Designing a minibinder against a MerR family regulator

The surface this binder covers belongs to a MerR family transcriptional regulator from Clostridiaceae, possibly one domain of the full protein. It combines a helix face bearing glycines and charged side chains with neighboring strands and a loop rich in nonpolar and aromatic residues.

Target sequence: MYTIGQLALILKISTRTLRHYDDIGLLKPYSINKQNGYRYYEQEQLGLAKNIIKLKEYGLSLEEIKEIIANSNINNYEIIKKRLNIIENEISKLTEMKNNLYNMLKENKVIKREKFNYKIHEVEVVKLDNINVISKKCTINIKDIGKVVGSLYELINKNGLRIKGSHIVKYFEKEYDPENAEVEICIPIESRKEGKLKVHIIPKGRYVTTTANSIREKGDAYESIINWIQINNYKINGNPFEEYNVNYKLGLFNINIYYPIG

Starting binder, 78 residues: MSIFDNIENFEEVIDLFKDFFKKFGITIEELLKKKLTESQKNYFKGLIAHGFIFFKSDYGKNSESFKFLIELMKEIFD

Co-folded model of the target and the binder:
């Protein structure tokens, strides 16, 4: 028989931790003395507590540990595998951070004003034909744009229209506000004579375009295209739009950014 | 053993589809059985077309979660 204080000394944890384990149902005492309310633990509880501490050291949450202890086989495997995947993802992120810092050391300077965040995005002028779209204007968190794209795809299919290309997001605000973006979400369609759905047009004309290969690159891509337009003395003739291209088979995506010019 | 047998281990992938599940009142098991209507398939395509970019940005191209998402998309779009 061990008191809570003796168990805490053996395990090198606080009595507060042991009371918390009791409160959440993770580790119950063997008995409680009716006269003094003292918690008593036996060898079984000591062994269980040692397992709990070990699993916690491996990076499992108390909730995950509780599920492992309550279950015996397939569920424990899935819990551990899920935790492994999370850890592998964190290792990947930390490795990237390490390599970035290592590269900064190789350049013998912590920060280079002219080279900081420096990626060259190819900028070109293109001529587009009219793009017929089914669209919706809204103010939305950019993380929720997928819901609107889904609804538009559903609507287009229900009305017998064919999707011609990747979805487009037009931005109307002066400044980027991702929580309350004023956008028009557009789905390119094949031209048809239609009575029920209103078709809008992204106008034909000249556009300056560049490509971002990730959300992280998008800021650099906008910097490159805006600076290129200014250096070459073009005038922006409207709001930008973004074309979101995904190749699911290859796991590739990019974002084509377009600015209309006169 | 199919990578899909362990979909519960990919909670971050399941979260990407939470709006789909809420809208249609379907389960992850129904999604995996490929018993979607054309309307549901089209909604799912649209939802993921934009969400994929955020997911790839957060998890990296070589993660097991990203590989799982790619295989899931292949199954749904076929």
């Amino acid at each position: 028989m061990y008191t809570i204080g003796q168990l805490a000394l053996i395990l090198k944890i606080s009595t507060r931790t042991l009371r918390h384990y009791d409160d959440i149902g993770l580790l119950k005492p063997y008995s409680i003395n009716k006269q003094n309310g003292y918690r008593y633990y036996e060898q079984e509880q000591l062994g269980l507590a040692k397992n709990i501490i070990k699993l916690k050291e491996y990076g499992l949450s108390l909730e995950e540990i509780k599920e492992i202890i309550a279950n015996s086989n397939i569920n424990n495997y899935e819990i551990i595998k899920k935790r492994l995947n999370i850890i592998e993802n964190e290792i990947s992120k930390l490795t990237e951070m390490k390599n970035n810092l290592y590269n900064m050391l190789k350049e013998n300077k912590v920060i280079k004003r002219e080279k900081f965040n420096y990626k060259i995005h190819e900028v070109e002028v293109v001529k587009l034909d009219n793009i017929n779209v089914i669209s919706k204007k809204c103010t939305i968190n950019i993380k929720d744009i997928g819901k609107v794209v889904g609804s538009l795809y559903e609507l287009i299919n229900k009305n017998g229209l064919r999707i011609k290309g990747s979805h487009i997001v037009k931005y109307f605000e002066k400044e980027y506000d991702p929580e309350n973006a004023e956008v028009e979400i557009c789905i390119p369609i094949e031209s048809r004579k239609e009575g029920k759905l209103k078709v809008h047009i992204i106008p034909k004309g000249r556009y300056v375009t560049t490509t971002a290969n990730s959300i992280r690159e998008k800021g650099d891509a906008y910097e490159s295209i805006i600076n290129w337009i200014q250096i070459n003395n073009y005038k922006i003739n409207g709001n930008p739009f973004e074309e979101y291209n995904v190749n699911y088979k290859l796991g590739l995506f990019n974002i084509n950014i377009y600015y209309p010019i006169g | 053993m199919s990578i899909f047998d362990n979909i519960e281990n990919f909670e971050e992938v399941i979260d990407l589809f939470k709006d789909f599940f809420k809208k249609f009142g379907i389960t992850i098991e129904e999604l995996l059985k490929k018993k979607l209507t054309e309307s549901q398939k089209n909604y799912f395509k649209g939802l993921i077309a934009h969400g994929f970019i955020f997911f790839k940005s957060d998890y990296g191209k070589n993660s097991e979660s990203f590989k799982f998402l790619i295989e899931l998309m292949k199954e749904i779009f076929d």

The binder's fourth helix makes most of the contacts, flanked by its second and fifth. All structures and binding changes described here are computed, not measured. Each candidate adds mutations to the template, the best design so far, and is compared with it.

1. For N6->S, the model predicts essentially unaltered binding. Position 6, in the binder's first helix, has no lasting contact with the target as either residue, so the polar swap probably matters little. The starting design remains the template.

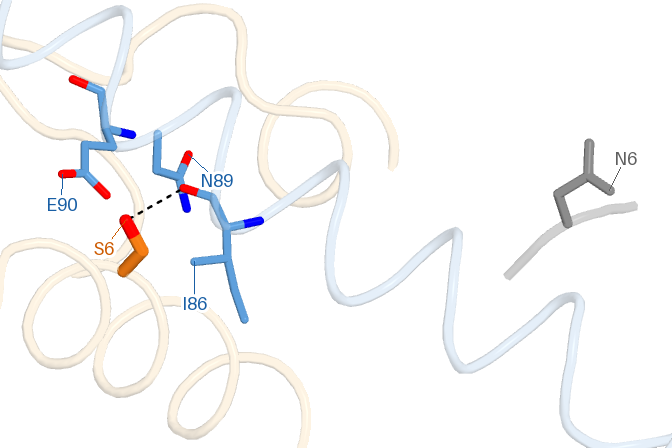
N6->S near target I86, N89 and E90, with the old binder overlaid on the new pose (old side chain gray, new orange, target residues blue). Here and below, any dashes link polar atoms that lie close in one sampled model; the discussion ignores those that don't recur across predictions.

2. Against the template, F24->N + A49->S + H50->I + K74->L is predicted to make a far poorer binder, with no reliable pose. Binder F24 and K74 only graze the target, while the A49 backbone hydrogen-bonds to target Y248. H50 nestles against target I145, H167 and Y244 and hydrogen-bonds to H167, which isoleucine's side chain cannot do. That loss is a plausible cause, though it is not isolated here.

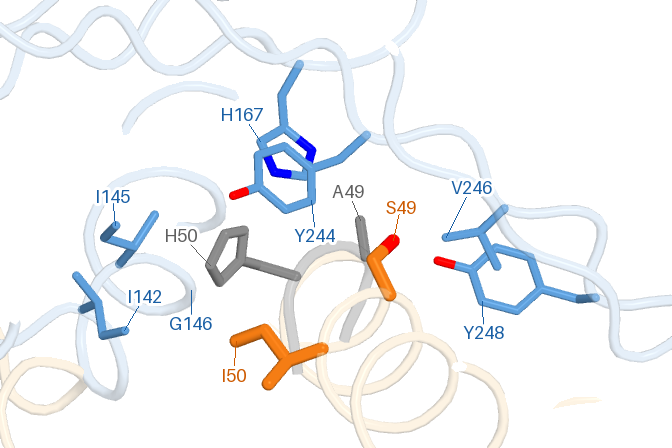
H50->I and A49->S overlaid on the earlier pose, near target I145, H167, Y244 and Y248.

3. Applied to the template, E12->M + K56->H is about neutral for predicted binding and is not retained. Binder position 12 lies almost clear of the target. K56 hydrogen-bonds to the backbone of target G251 and leans on F253, whereas histidine only brushes F253. That hydrogen bond appears dispensable.

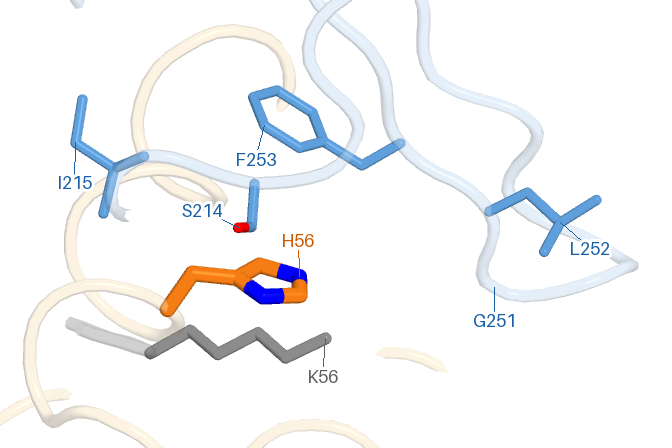
K56->H beside target G251, L252 and F253.

4. N9->S + Y43->K + F54->L + M73->F greatly weakens predicted binding, leaving no dependable pose. Binder N9 is peripheral, but Y43 covers target G150 and S151, F54 meets I142 and I215, and M73 meets Y248. Lysine may be a poor substitute for a flat ring over glycine, but any of these changes could contribute.

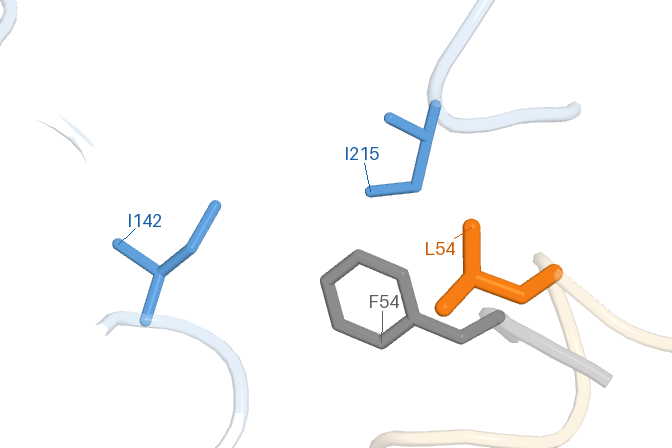
F54->L with target I142 and I215.

5. The H50->A variant is predicted to bind far less strongly, and its placement becomes uncertain. This mutation isolates the binder's histidine. Alanine can neither fill the space among target I145, H167 and Y244 nor hydrogen-bond to H167. With the earlier isoleucine variant, this suggests that the site wants a ring offering both shape and polarity.

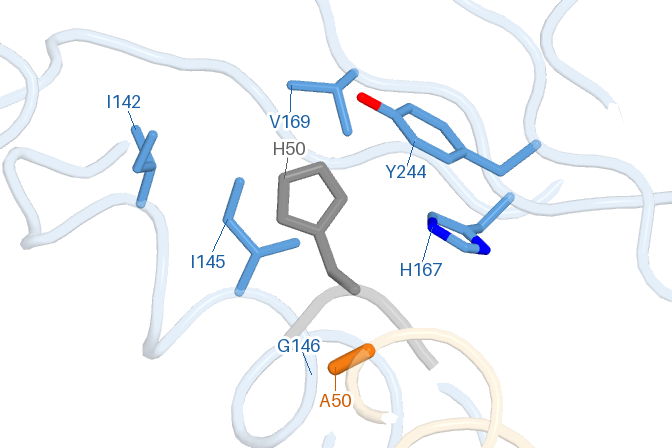
H50->A among target I145, H167, V169 and Y244.

6. For E38->A + K45->E + F54->L + S65->G, the model predicts impaired binding. Binder positions 38 and 65 contribute little contact, and E45 rests on target Y153 as the lysine does. L54 exchanges phenylalanine's contacts with target I142 and I215 for K143, while binder F52 loses target G251 and F253. Poorer nonpolar packing may explain the decline, and glycine may also loosen the fifth helix.

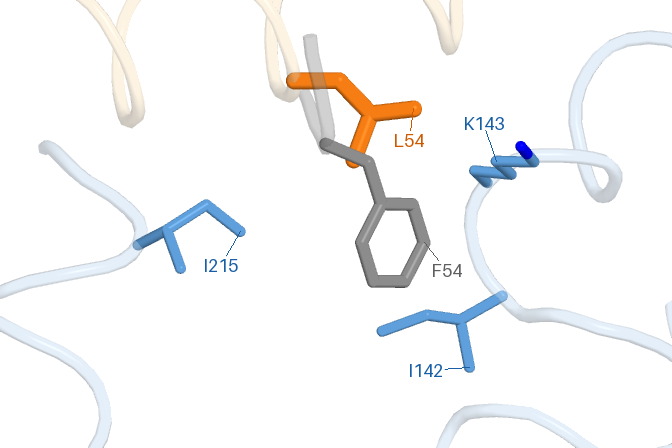
F54->L with target I142, K143 and I215.

7. Against the template, N9->I + G46->Y + I53->L + D58->Q is expected to make a much poorer binder, without a credible pose. Binder G46 lies close to target G146, V149, G150 and Y153, where tyrosine probably has no room. L53 also reshapes a side chain that meets target I215, Y244, V246 and F253, so crowding at 46 is only one explanation. Positions 9 and 58 are peripheral.

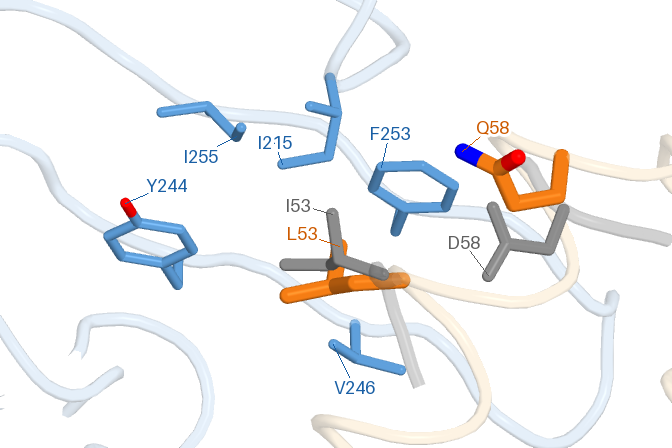
I53->L and D58->Q overlaid on the earlier pose, near target I215, Y244, V246 and F253.

8. Applied to the template, Y43->P strongly disfavors binding in the model, which finds no trustworthy pose. The binder loses the ring covering target G150 and S151, along with a backbone NH in its main interface helix. Lost packing, helix distortion or both could be responsible.

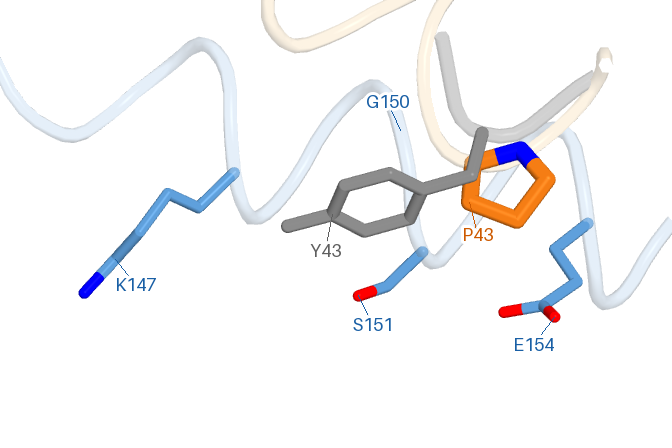
Y43->P overlaid on the earlier pose, facing target K147, G150, S151 and E154.

9. I53->P strengthens predicted binding and gives the new template. Proline keeps isoleucine's contacts with target I215, V246 and F253 but gives up Y244, and binder N42 loses its hydrogen bond to target N157. These contacts do not explain the gain. The compact ring may suit this nonpolar patch, or favor a useful local bend in the helix.

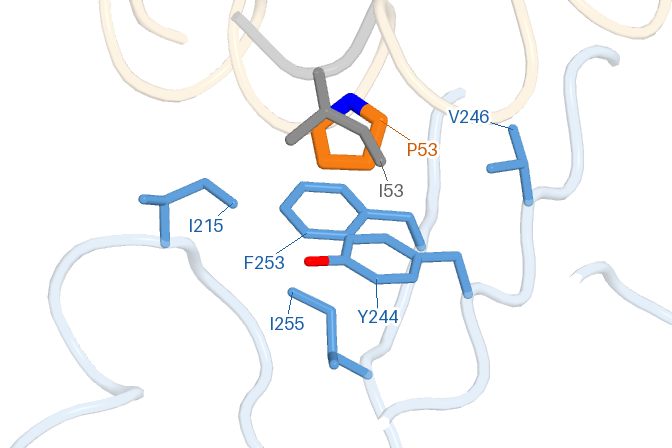
I53->P against target I215, Y244, V246 and F253.

10. The F52->K + K56->A variant is expected to bind far less strongly. The pose shifts, both positions disengage from target G251 and F253, and binder P53 leaves target I215. Since histidine is tolerated at 56, the likelier cause is replacing F52, which also covers target V246, with a charged chain. The two mutations are not tested separately.

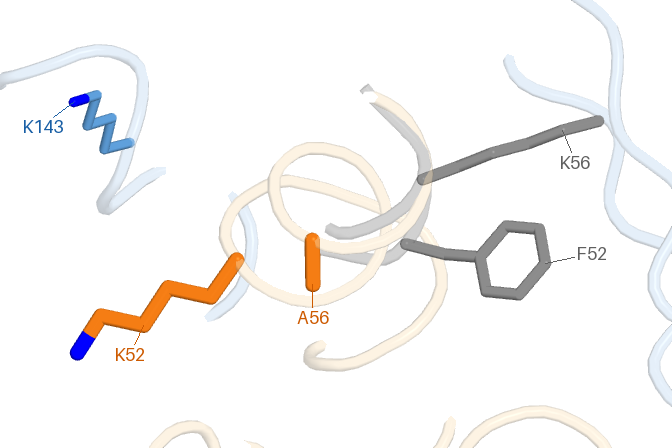
F52->K and K56->A with target K143, the old binder overlaid on the new pose.

11. For F66->R + I70->M, the model predicts impaired binding. Both fifth-helix positions only skim target G251 in the template. R66 now hydrogen-bonds to its backbone and M70 packs against it, so the contacts alone do not account for the loss. The cost of desolvating arginine, or disturbed packing within the binder, may outweigh them.

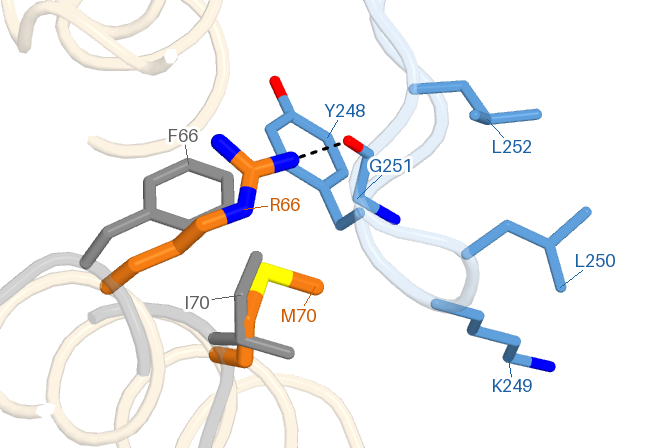
I70->M and F66->R by the target's Y248 to L252 segment, the old binder overlaid on the new pose.

12. Against the template, K45->Q + L47->I + A49->M + D58->I is predicted to make a better binder, and all four are carried forward. Binder M49 packs against target V246 and Y248, which alanine scarcely reaches, and F52 gains contact with Y248. Q45 keeps target Y153, I47 sits more lightly on target G146 and K147, and position 58 stays clear. Methionine filling nonpolar space is an attractive explanation, but it is not isolated.

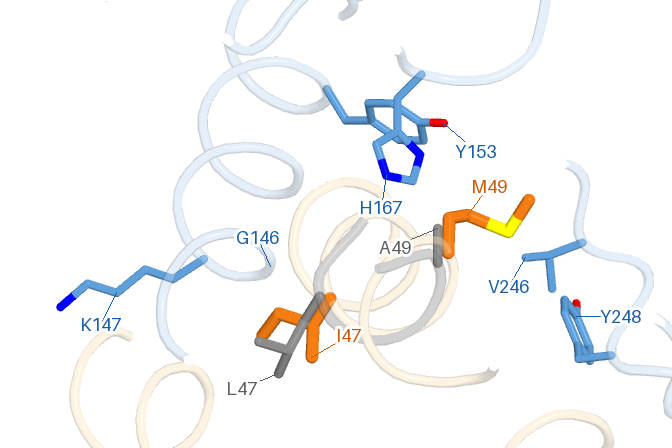
A49->M and L47->I with target G146, K147, Y153, V246 and Y248.

13. Applied to the template, E8->D is roughly neutral for predicted binding and is not kept. It shortens a first-helix side chain of the binder while preserving its charge, and neither version engages the target steadily.

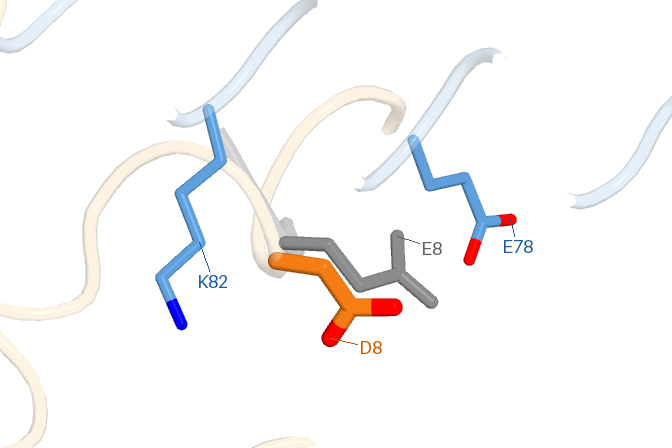
E8->D with target E78 and K82.

14. K23->Q + I70->L weakens predicted binding. Binder K23, in the second helix, forms a salt bridge with target E154, which neutral glutamine merely grazes. L70 touches target Y248 as lightly as isoleucine does, though binder F66 loses target G251. The missing charge pair is a likely cause, but position 70 also changes in candidate 11 and may share responsibility.

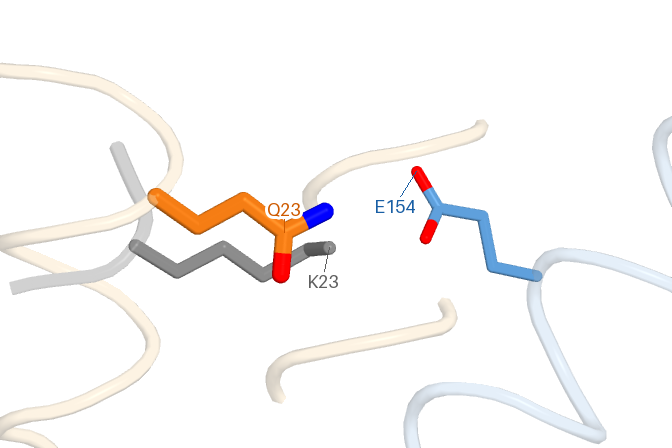
K23->Q opposite target E154.

15. The F24->A + Y43->F variant is predicted to bind much less strongly. Binder F43 keeps tyrosine's contacts with target K147, G150 and S151 and adds E154. A24 loses only a faint touch on E154, and P53 slips off target V246. These modest changes hardly explain so large a drop. F24 may support the binder's fold, or the tyrosine hydroxyl may matter.

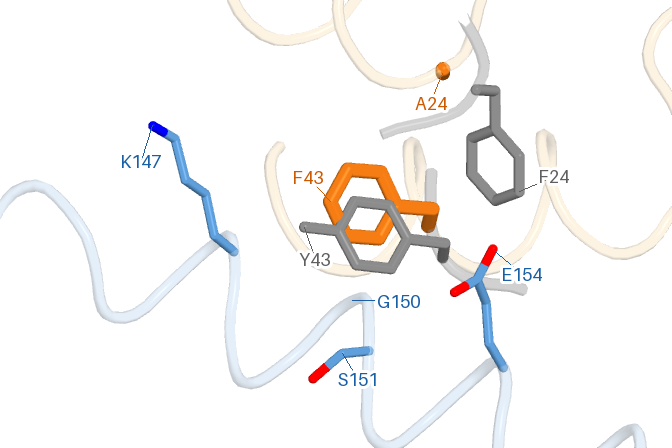
Y43->F and F24->A with target K147, G150, S151 and E154.

16. For F66->V, the model predicts little change in binding, and the template stands. Valine gives up the ring's contact with target G251. Binder F52 also loses target Y248, while K74 gains target K249. This edge of the interface apparently does not need an aromatic at 66.

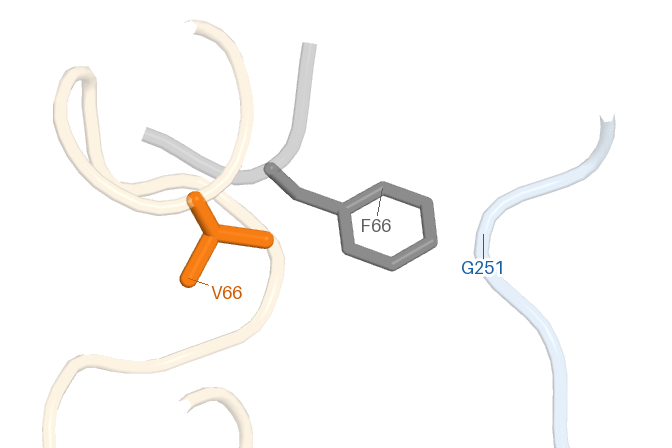
F66->V beside target G251.

17. Against the template, N42->A + S57->T is predicted to make a better binder, and it becomes the template. Binder A42 retains contact with target Y153 and N157. T57 keeps target I215 and adds packing and a backbone hydrogen bond with R216. Binder S39 moves from target E154 to N157 and K158, while F24 settles on E154. Alanine's helix preference and threonine's extra methyl may both help.

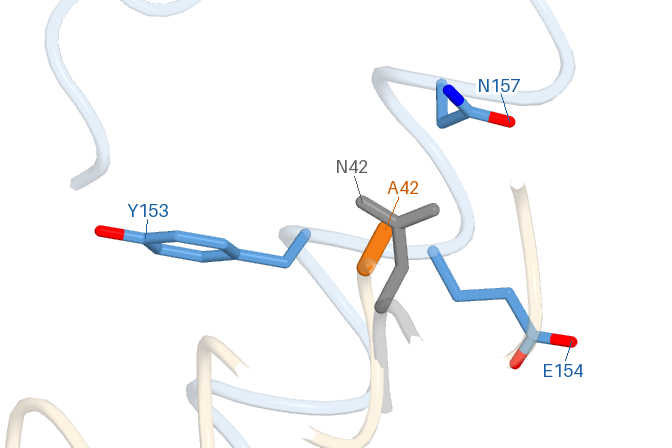
N42->A with target Y153, E154 and N157.

18. Applied to the template, A42->R + M49->P + F54->W + D78->M heavily disfavors predicted binding, and no convincing pose emerges. Binder P49 removes the side chain spanning target Y153, V246 and Y248. R42 and W54 add bulk beside target Y153 and I215 respectively, and M78 forfeits a salt bridge with target K249. Their separate effects are unknown.

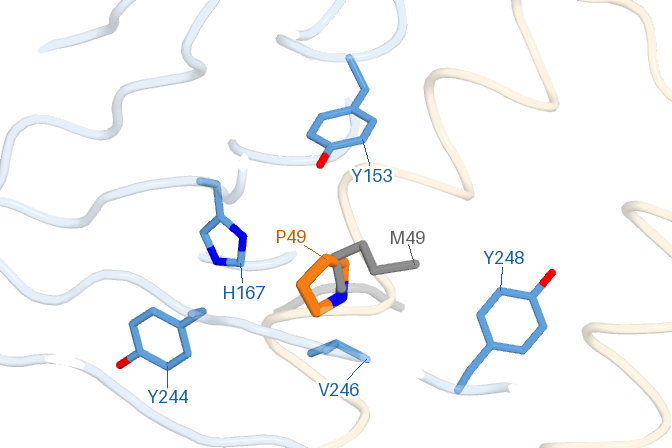
M49->P overlaid on the earlier pose, among target Y153, H167, Y244, V246 and Y248.

The best design overall is candidate 17, carrying N42->A + K45->Q + L47->I + A49->M + I53->P + S57->T + D58->I. It is predicted to bind far better than the starting design, with a confidently modelled interface.

Final binder: MSIFDNIENFEEVIDLFKDFFKKFGITIEELLKKKLTESQKAYFQGIIMHGFPFFKTIYGKNSESFKFLIELMKEIFD

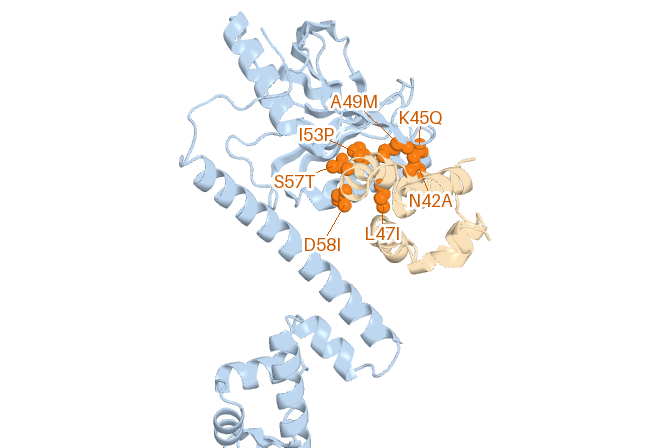
The final complex, target pale blue and binder pale orange, with side chains that differ from the start as orange spheres.

The predictions favor a binder anchored through its fourth helix, with histidine at 50 hydrogen-bonding to target H167 and tyrosine at 43 covering target G150 and S151. They favor nonpolar M49, F52, P53 and F54 over the target patch formed by I215, V246, Y248 and F253. Small residues appear to suit binder positions 42 and 46 against the target helix, with threonine at 57 reaching target R216. At the rim, the favored design keeps F24 and pairs binder K23 with target E154 and D78 with target K249. The evidence is most direct for positions 43, 50 and 53, each mutated alone.

The predictions argue against trimming H50 and, less directly, against charge at 52, bulk at 46, or losing F24, F54 or the charge at 23. Proline depends on position, being favored at 53 and strongly disfavored at 43. Binder positions 6, 8 and 12 appear tolerant, as do 56 and 66 to some substitutions, and added contacts do not by themselves ensure better predicted binding.